A lone tryptophan sits on a helix of this target, a HicB family protein from Escherichia coli. The site considered here spans that acid-rich helix and the neighboring strands and loops, and the binder is a 126-residue nanobody. All structures and binding outcomes below come from computed models of the complex, not from measurements.

Target sequence: MMKTRLLISQASNIITIKGQPAAVTFEADINAFRGKFLNVNGYCDFVATSIEALYREGESALDEWMADCEEDGIALFVKKSKNA

Starting nanobody: QVQLQESGGGLVAAGGSLRLSCAASGNVSSIKYVGWYRQAPGKERELVASISSLGTEIYADSVKGRFTISRDNAKNTVYLAMASLKPEDTAVYYCAASLRRYISIPLFSEEWYSYWGQGTQVTVSS

A model of the two together, with the target as the first chain:
Amino acid sequence: MMKTRLLISQASNIITIKGQPAAVTFEADINAFRGKFLNVNGYCDFVATSIEALYREGESALDEWMADCEEDGIALFVKKSKNA
Amino acid sequence: QVQLQESGGGLVAAGGSLRLSCAASGNVSSIKYVGWYRQAPGKERELVASISSLGTEIYADSVKGRFTISRDNAKNTVYLAMASLKPEDTAVYYCAASLRRYISIPLFSEEWYSYWGQGTQVTVSS
């Protein structure tokens, strides 16, 4: 297994799912990756034990979260800062 | 509108096996996530295993390789097969289910899971 820390030191914890960025961290207590969508109004989290599964869980989580927001009348995404 | 009933707990010798069952009734077609949690006396409740509607299985590091979560959709039942049991596995085991993803809820918050069973005791003797 190759260590890639030197090659990806700046952006290694961000993935994109259906056009939405999500931060990825490792959760040691459950020995799994946790993803968290960054630009949503609230929190949309997902977990999996492999990167392939993380993409699948993230897609499902985002779809379900969007449906819940629409049903509850809640805006999906935060208003973007003009200089952020 | 979902009821969860755990069963299968009991006393077992170290190295033994048990299978816990979590039978769901009510509006079961809406269940998205099922998890097993446990609480030992004087300790906080902790995740043991969970299974998503996609079949993704998550295990606490302390039980990985020894416990297996599975589901039988025909019976609306989720199982926790526990093998190579140790005295430190002694706890009340709880089943929990989520019907929908909540909007502003971190993992393992009480609001993440809408329904909880009453618990079943597992005691592992040496």

Numbering runs sequentially along each chain, without an antibody scheme. Substitutions are always in the binder, and each mutant is compared with the template, the best design up to that point.

## Mutant 1: I58V

I58V trims a methyl group from a CDR2 residue. The starting nanobody cannot be placed reliably on the target, so I58 has no known partners. The mutant ranks about the same and is not kept. Its placement is just as uncertain.

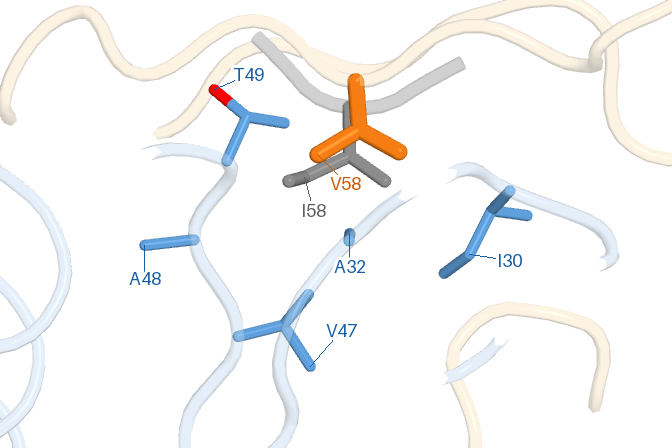
I58V near target I30, V47 and A48, with the old side chain gray, the new one orange and target residues blue. Throughout, dashed lines are the polar contacts of just the one model drawn; the text goes by what most predictions agree on, which may be fewer bonds.

## Mutant 2: L54E, R100A, I103V

L54E puts an acid in CDR2, while R100A and I103V shrink CDR3 residues, none with established contacts. The combination is predicted to impair binding. No dependable pose emerges, though adding negative charge and removing positive charge plausibly suits an acidic site poorly.

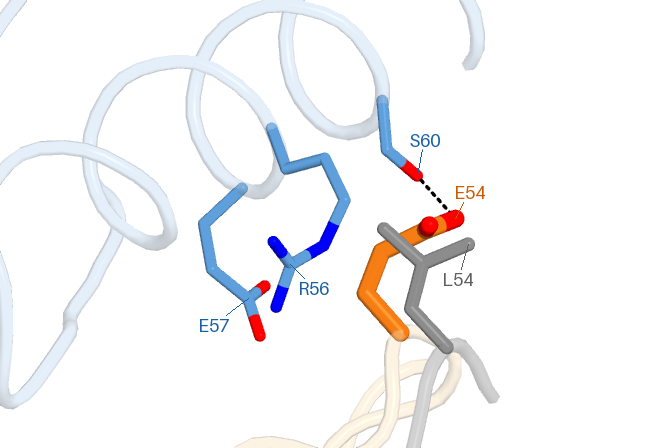
L54E with target R56, E57 and S60.

## Mutant 3: S52R, S104V

Two serines with no assignable partners change, to a long cation in CDR2 and a branched hydrophobe in CDR3. This mutant ranks worse. The complex remains unresolved, so contacts cannot explain why.

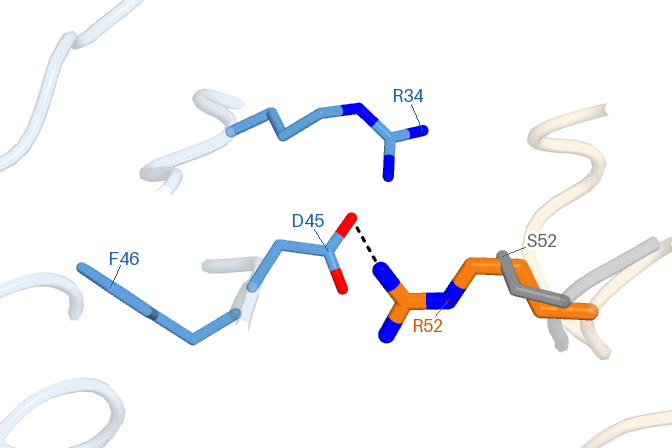
S52R near target R34, D45 and F46, with the old binder laid onto the new pose.

## Mutant 4: R100V, I103T

In the still unplaced CDR3, R100V removes a charge and I103T adds a hydroxyl. The pair is predicted to be harmless but no help. Neither new residue touches the target consistently, and the starting design remains the template.

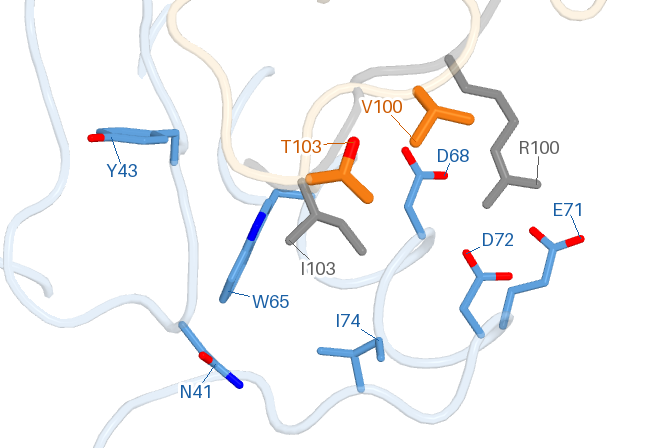
R100V and I103T, with target Y43, W65 and D68 among the residues drawn.

## Mutant 5: I105F, F108M

CDR3 gains an aromatic ring at 105 and trades one for a flexible methionine at 108. Neither old residue has defined contacts. Together they are predicted to boost binding greatly, and this becomes the template.

The nanobody now has a credible pose, in which the F105 backbone hydrogen-bonds to target R34 and M108 rests against target I30. The new side chains may help the loop fit along the target's strands, but their shares cannot be separated.

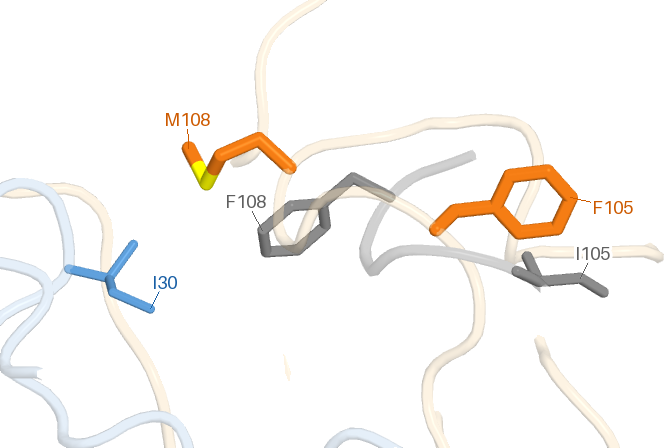
I105F and F108M, with target I30.

## Mutant 6: S53R, R101S, L107T

S53 in CDR2 has no regular partner. In CDR3, R101 lies along the target helix, hydrogen-bonding to S60 and forming a salt bridge with E64, while L107 covers target V47. The mutant ranks far worse, and its pose becomes unreliable. Small polar residues probably cannot replace the surface that R101 and L107 supply, though the arginine at 53 may also interfere.

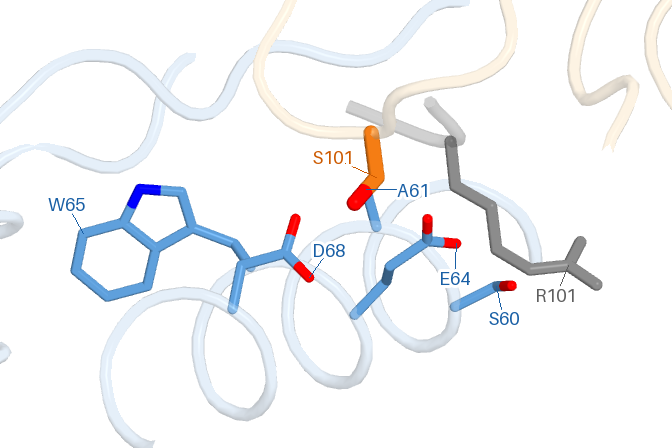
R101S by target S60, A61 and E64, with the variant laid onto the earlier pose.

## Mutant 7: Y33G, E57D, Y59E

Binder Y33, in CDR1, hydrogen-bonds to target E57. In CDR2, the binder's own E57 grazes target T49, and Y59 brushes target D29 and I30. Changing all three is predicted to diminish binding sharply. The model no longer settles on a pose. Glycine removes both a ring and a hydrogen bond, and the new glutamate could be repelled by target D29.

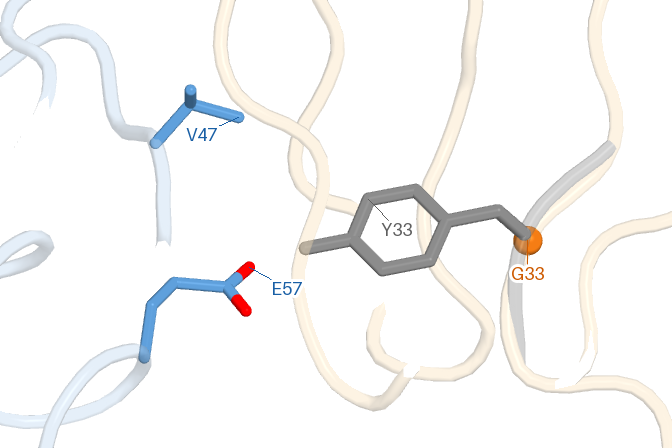
Y33G near target V47 and E57, with the variant laid onto the earlier pose.

## Mutant 8: L107I

L107I moves the branch point of the CDR3 side chain that covers target V47. The mutant is predicted to bind much more weakly.

I107 now meets target D45 and F46, with a backbone hydrogen bond to D45. Binder R100, P106 and M108 pick up target D68, Y43 and V47, respectively. Binder Y102, however, loses target A61 and E64 and its hydrogen bond to D68. In this template, branching next to the backbone seems to rearrange the loop at the expense of its hold on the helix.

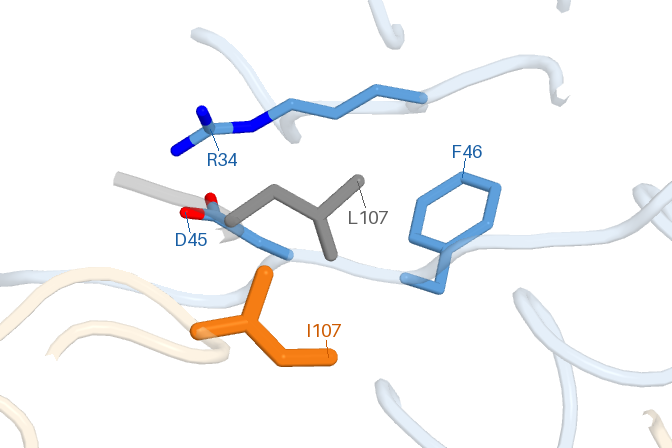
L107I with target R34, D45 and F46, the old binder laid onto the new pose.

## Mutant 9: L54Q, T56W, P106M

In CDR2, L54 leans on target E57, and T56 hydrogen-bonds to that glutamate while touching target A48. P106 in CDR3 skims target R34. The set is predicted to be very harmful, and no clear placement survives. Tryptophan may be too large for the threonine's spot, and losing proline may loosen CDR3.

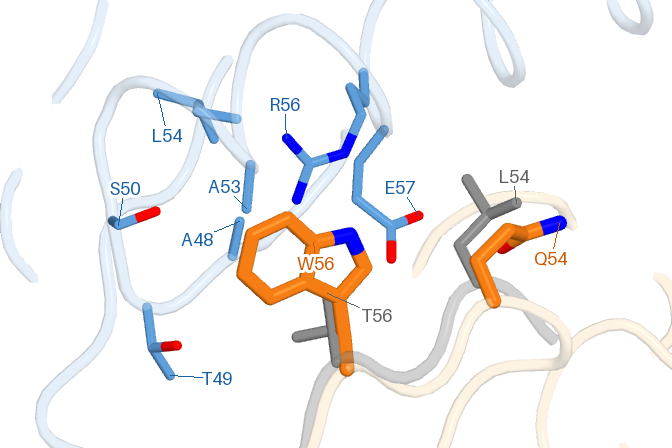
L54Q and T56W near target A48, T49 and E57, with the variant laid onto the earlier pose.

## Mutant 10: I103L, L107R

I103 pairs backbone to backbone with target D45 and lies across D45, F46 and V47, the last shared with binder L107. This mutant ranks far worse, with no trustworthy pose. Leucine may disturb the strand-like pairing, which β-branched residues favor, and arginine would bring a charge to a hydrophobic patch.

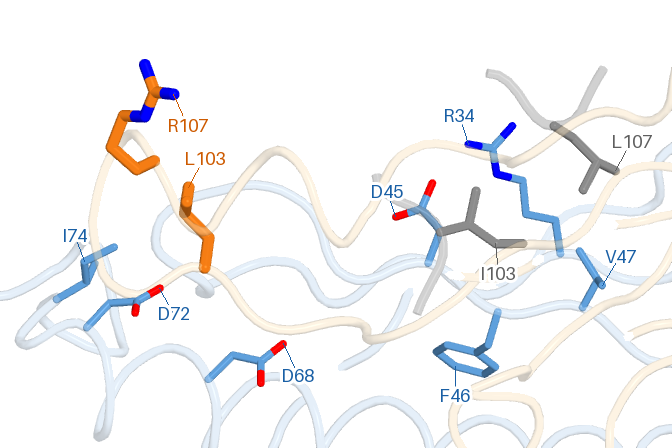
I103L and L107R near target R34, D45, F46 and V47, with the variant laid onto the earlier pose.

## Mutant 11: Y59S, Y102R

Y59 only brushes target D29 and I30. Y102 in CDR3 nestles among target C44, A61, E64, W65 and D68, hydrogen-bonding to D68. The substitutions are predicted to impair binding.

S59 keeps the light contacts, but R102 merely grazes target Y43 and the pose shifts. Binder Y33, L54 and R100 gain target E64, S60 and D72, respectively, while binder R101 leaves target S60 and I103 loses its backbone pairing. Despite the nearby acids, position 102 appears to need a ring more than a positive charge.

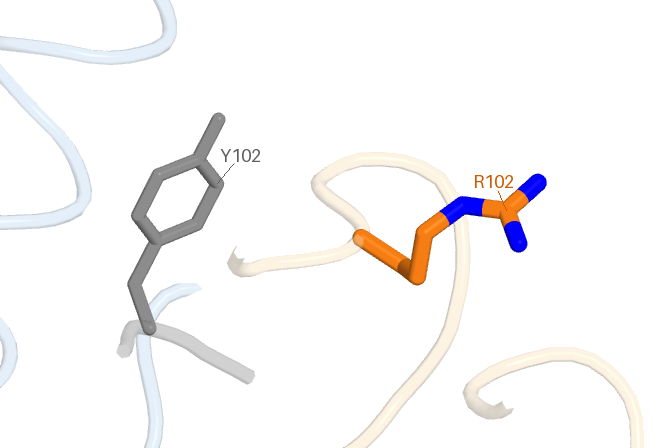
Y102R, with the old binder laid onto the new pose and no target residue close enough to draw.

## Mutant 12: S52A, I58E, I103S

In CDR2, S52 hydrogen-bonds to target E57 and I58 covers target I30 and V47. I103 runs along target D45 to V47. Binding is predicted to be far weaker with these replacements, and the pose is lost. A deleted hydroxyl and two polar groups at hydrophobic contacts are all plausible causes.

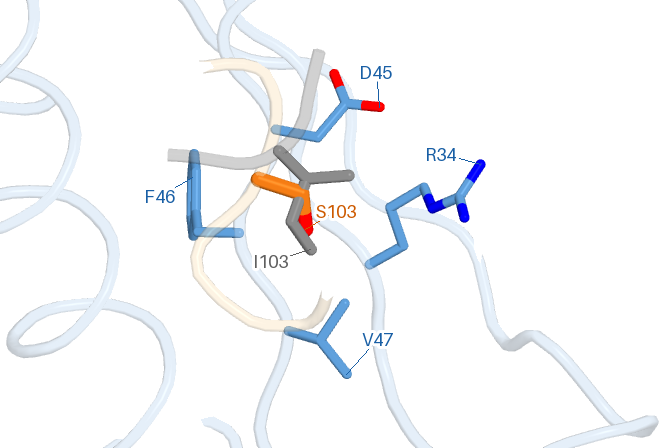
I103S with target R34, D45, F46 and V47.

## Mutant 13: R101V, L107F

Valine replaces the arginine that engages target S60 and E64, and phenylalanine replaces the leucine on target V47. The mutant ranks much worse and cannot be placed reliably. Valine forms no salt bridge, and the ring may crowd its neighbors.

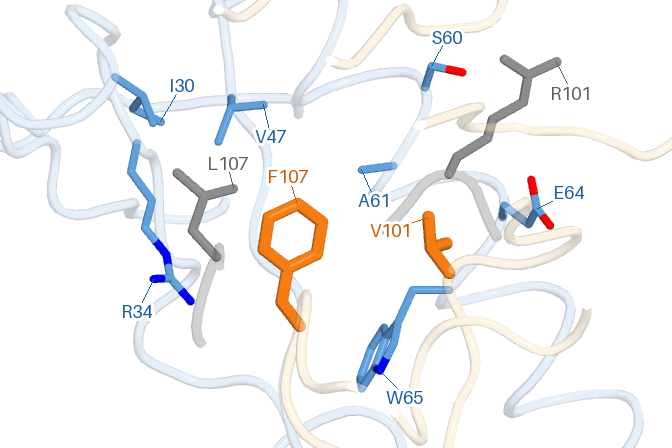
R101V and L107F near target V47, S60 and E64, with the variant laid onto the earlier pose.

## Mutant 14: R101L

R101L alone keeps some aliphatic bulk where arginine makes polar bonds to target S60 and E64. It is predicted to be strongly harmful. The pose again becomes uncertain, suggesting that this template relies on those bonds.

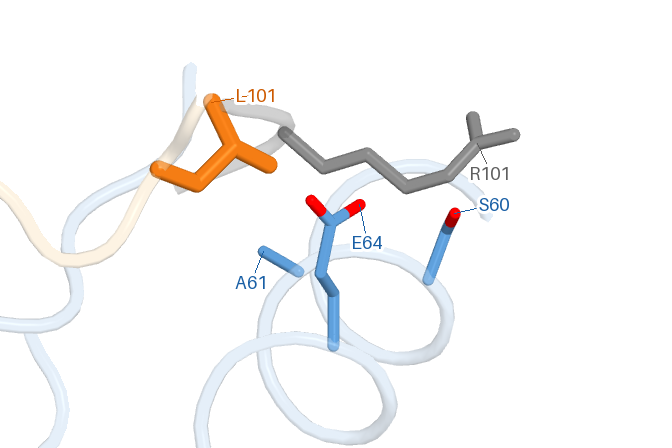
R101L by target S60, A61 and E64, with the variant laid onto the earlier pose.

## Mutant 15: S104A, P106L, L107I

In CDR3, S104 and P106 lightly touch target Y43 and R34, respectively, and L107 sits on target V47. The mutant ranks worse, so the template stays.

A104 moves onto target F46 and V47, while L106 and I107 have no lasting partners. Binder R101 gains bonds to target E57 and E64, and I103 trades packing on target D45 for Y43. Binder Y102 loses target A61, and framework D61 loses its backbone pairing with target D29. The loop seems to resettle at the cost of existing anchors.

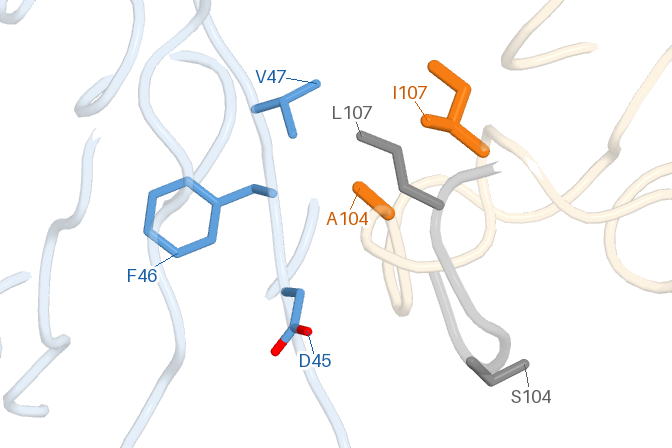
S104A and L107I near target D45, F46 and V47, with the old binder laid onto the new pose.

## Mutant 16: Y33W, R101L, L107I

Y33 hydrogen-bonds to target E57, R101 engages target S60 and E64, and L107 covers target V47. Replacing them together is predicted to improve binding greatly, giving a new template.

W33 now lies on target V47, while I107 just reaches target R34. L101 rests on target S60 and makes a backbone hydrogen bond to E64, as does binder Y102. Binder K32 takes over the salt bridge to target E64.

R101L and L107I each rank far worse alone, so context matters. Perhaps tryptophan fills in for leucine on V47 while lysine covers for arginine. Y33W is never tested alone, so the gain belongs to the set.

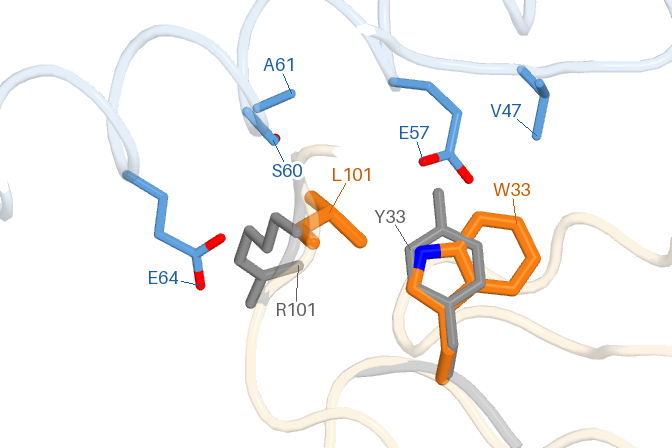
Y33W and R101L with target V47, E57, S60 and E64.

## Mutant 17: Y102W

Y102W enlarges the ring lodged among target C44, A61, E64, W65 and D68. Predicted binding is essentially unchanged, and tyrosine stays. Tryptophan keeps the hydrogen bonds to target E64 and D68 and all the packing except against D68, so either aromatic appears to fit.

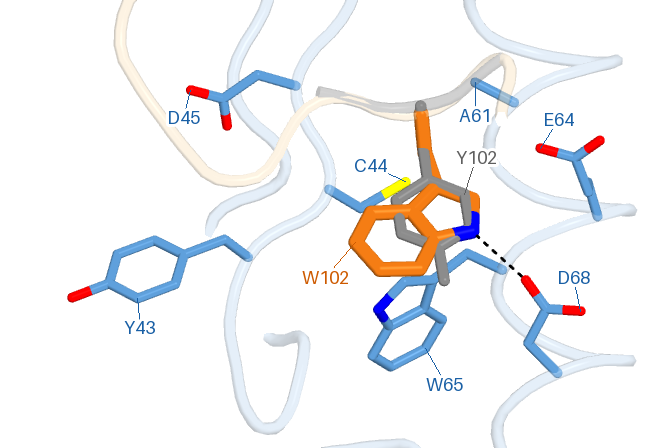
Y102W among target C44, A61, E64, W65 and D68.

## Mutant 18: M108F

In the current template, M108 makes only glancing contact with target I30 and V47. Restoring the original phenylalanine is predicted to be helpful, and it is kept.

F108 sits firmly against both residues, probably because a rigid ring covers this hydrophobic patch better. Binder F105 also gains target Y43, while I103 loses target F46.

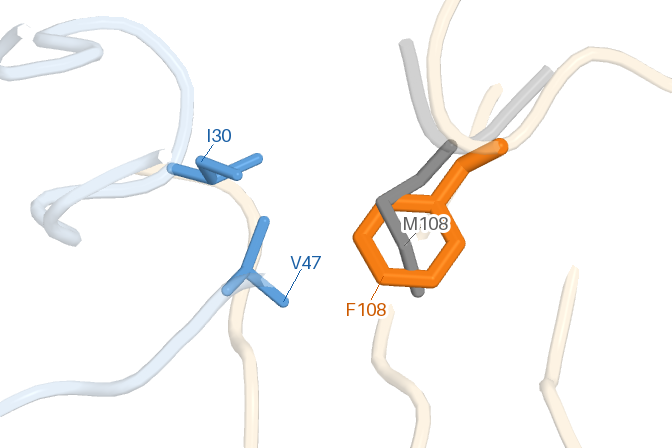
M108F with target I30 and V47.

## The resulting design

Mutant 18 is the best overall. It differs from the start by Y33W, R101L, I105F and L107I, ranks far better, and has a confidently predicted interface.

Final sequence: QVQLQESGGGLVAAGGSLRLSCAASGNVSSIKWVGWYRQAPGKERELVASISSLGTEIYADSVKGRFTISRDNAKNTVYLAMASLKPEDTAVYYCAASLRLYISFPIFSEEWYSYWGQGTQVTVSS

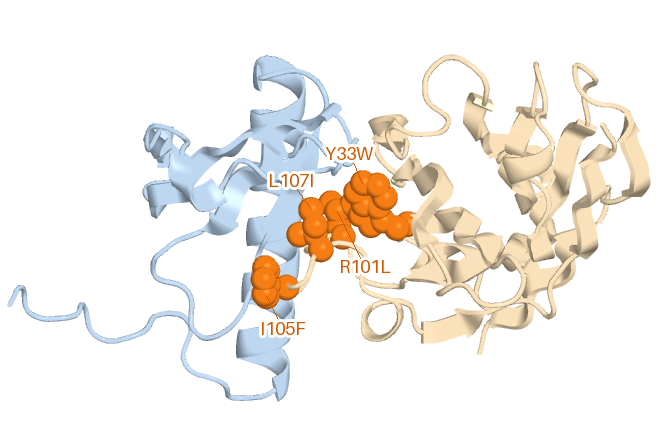
The whole final complex, with the target pale blue, the binder pale orange and side chains that differ from the start as orange spheres.

The predictions favor hydrophobic cover for target I30 and V47, supplied by binder W33, I58, I103 and F108. I103 also pairs with the backbone of target D45, and F105 and I107 extend the contact toward target R34. Binder framework D61 and K64 meet target D29 and N31.

On the helix, the models favor an aromatic hydrogen-bond donor at binder 102, beside target W65 and D68. They also favor small hydroxyl residues at 52 and 56 for target E57, and a cation for target E64. Leucine at 101 is favored only alongside W33 and I107, where binder K32 supplies that charge.

The predictions argue against arginine at 102, polar or charged groups on the hydrophobic patch, and leaving target E64 without a partner, although much of that evidence comes from combined substitutions. Positions 101 and 107 are best judged together with their neighbors, since even a conservative change can shift the modelled loop.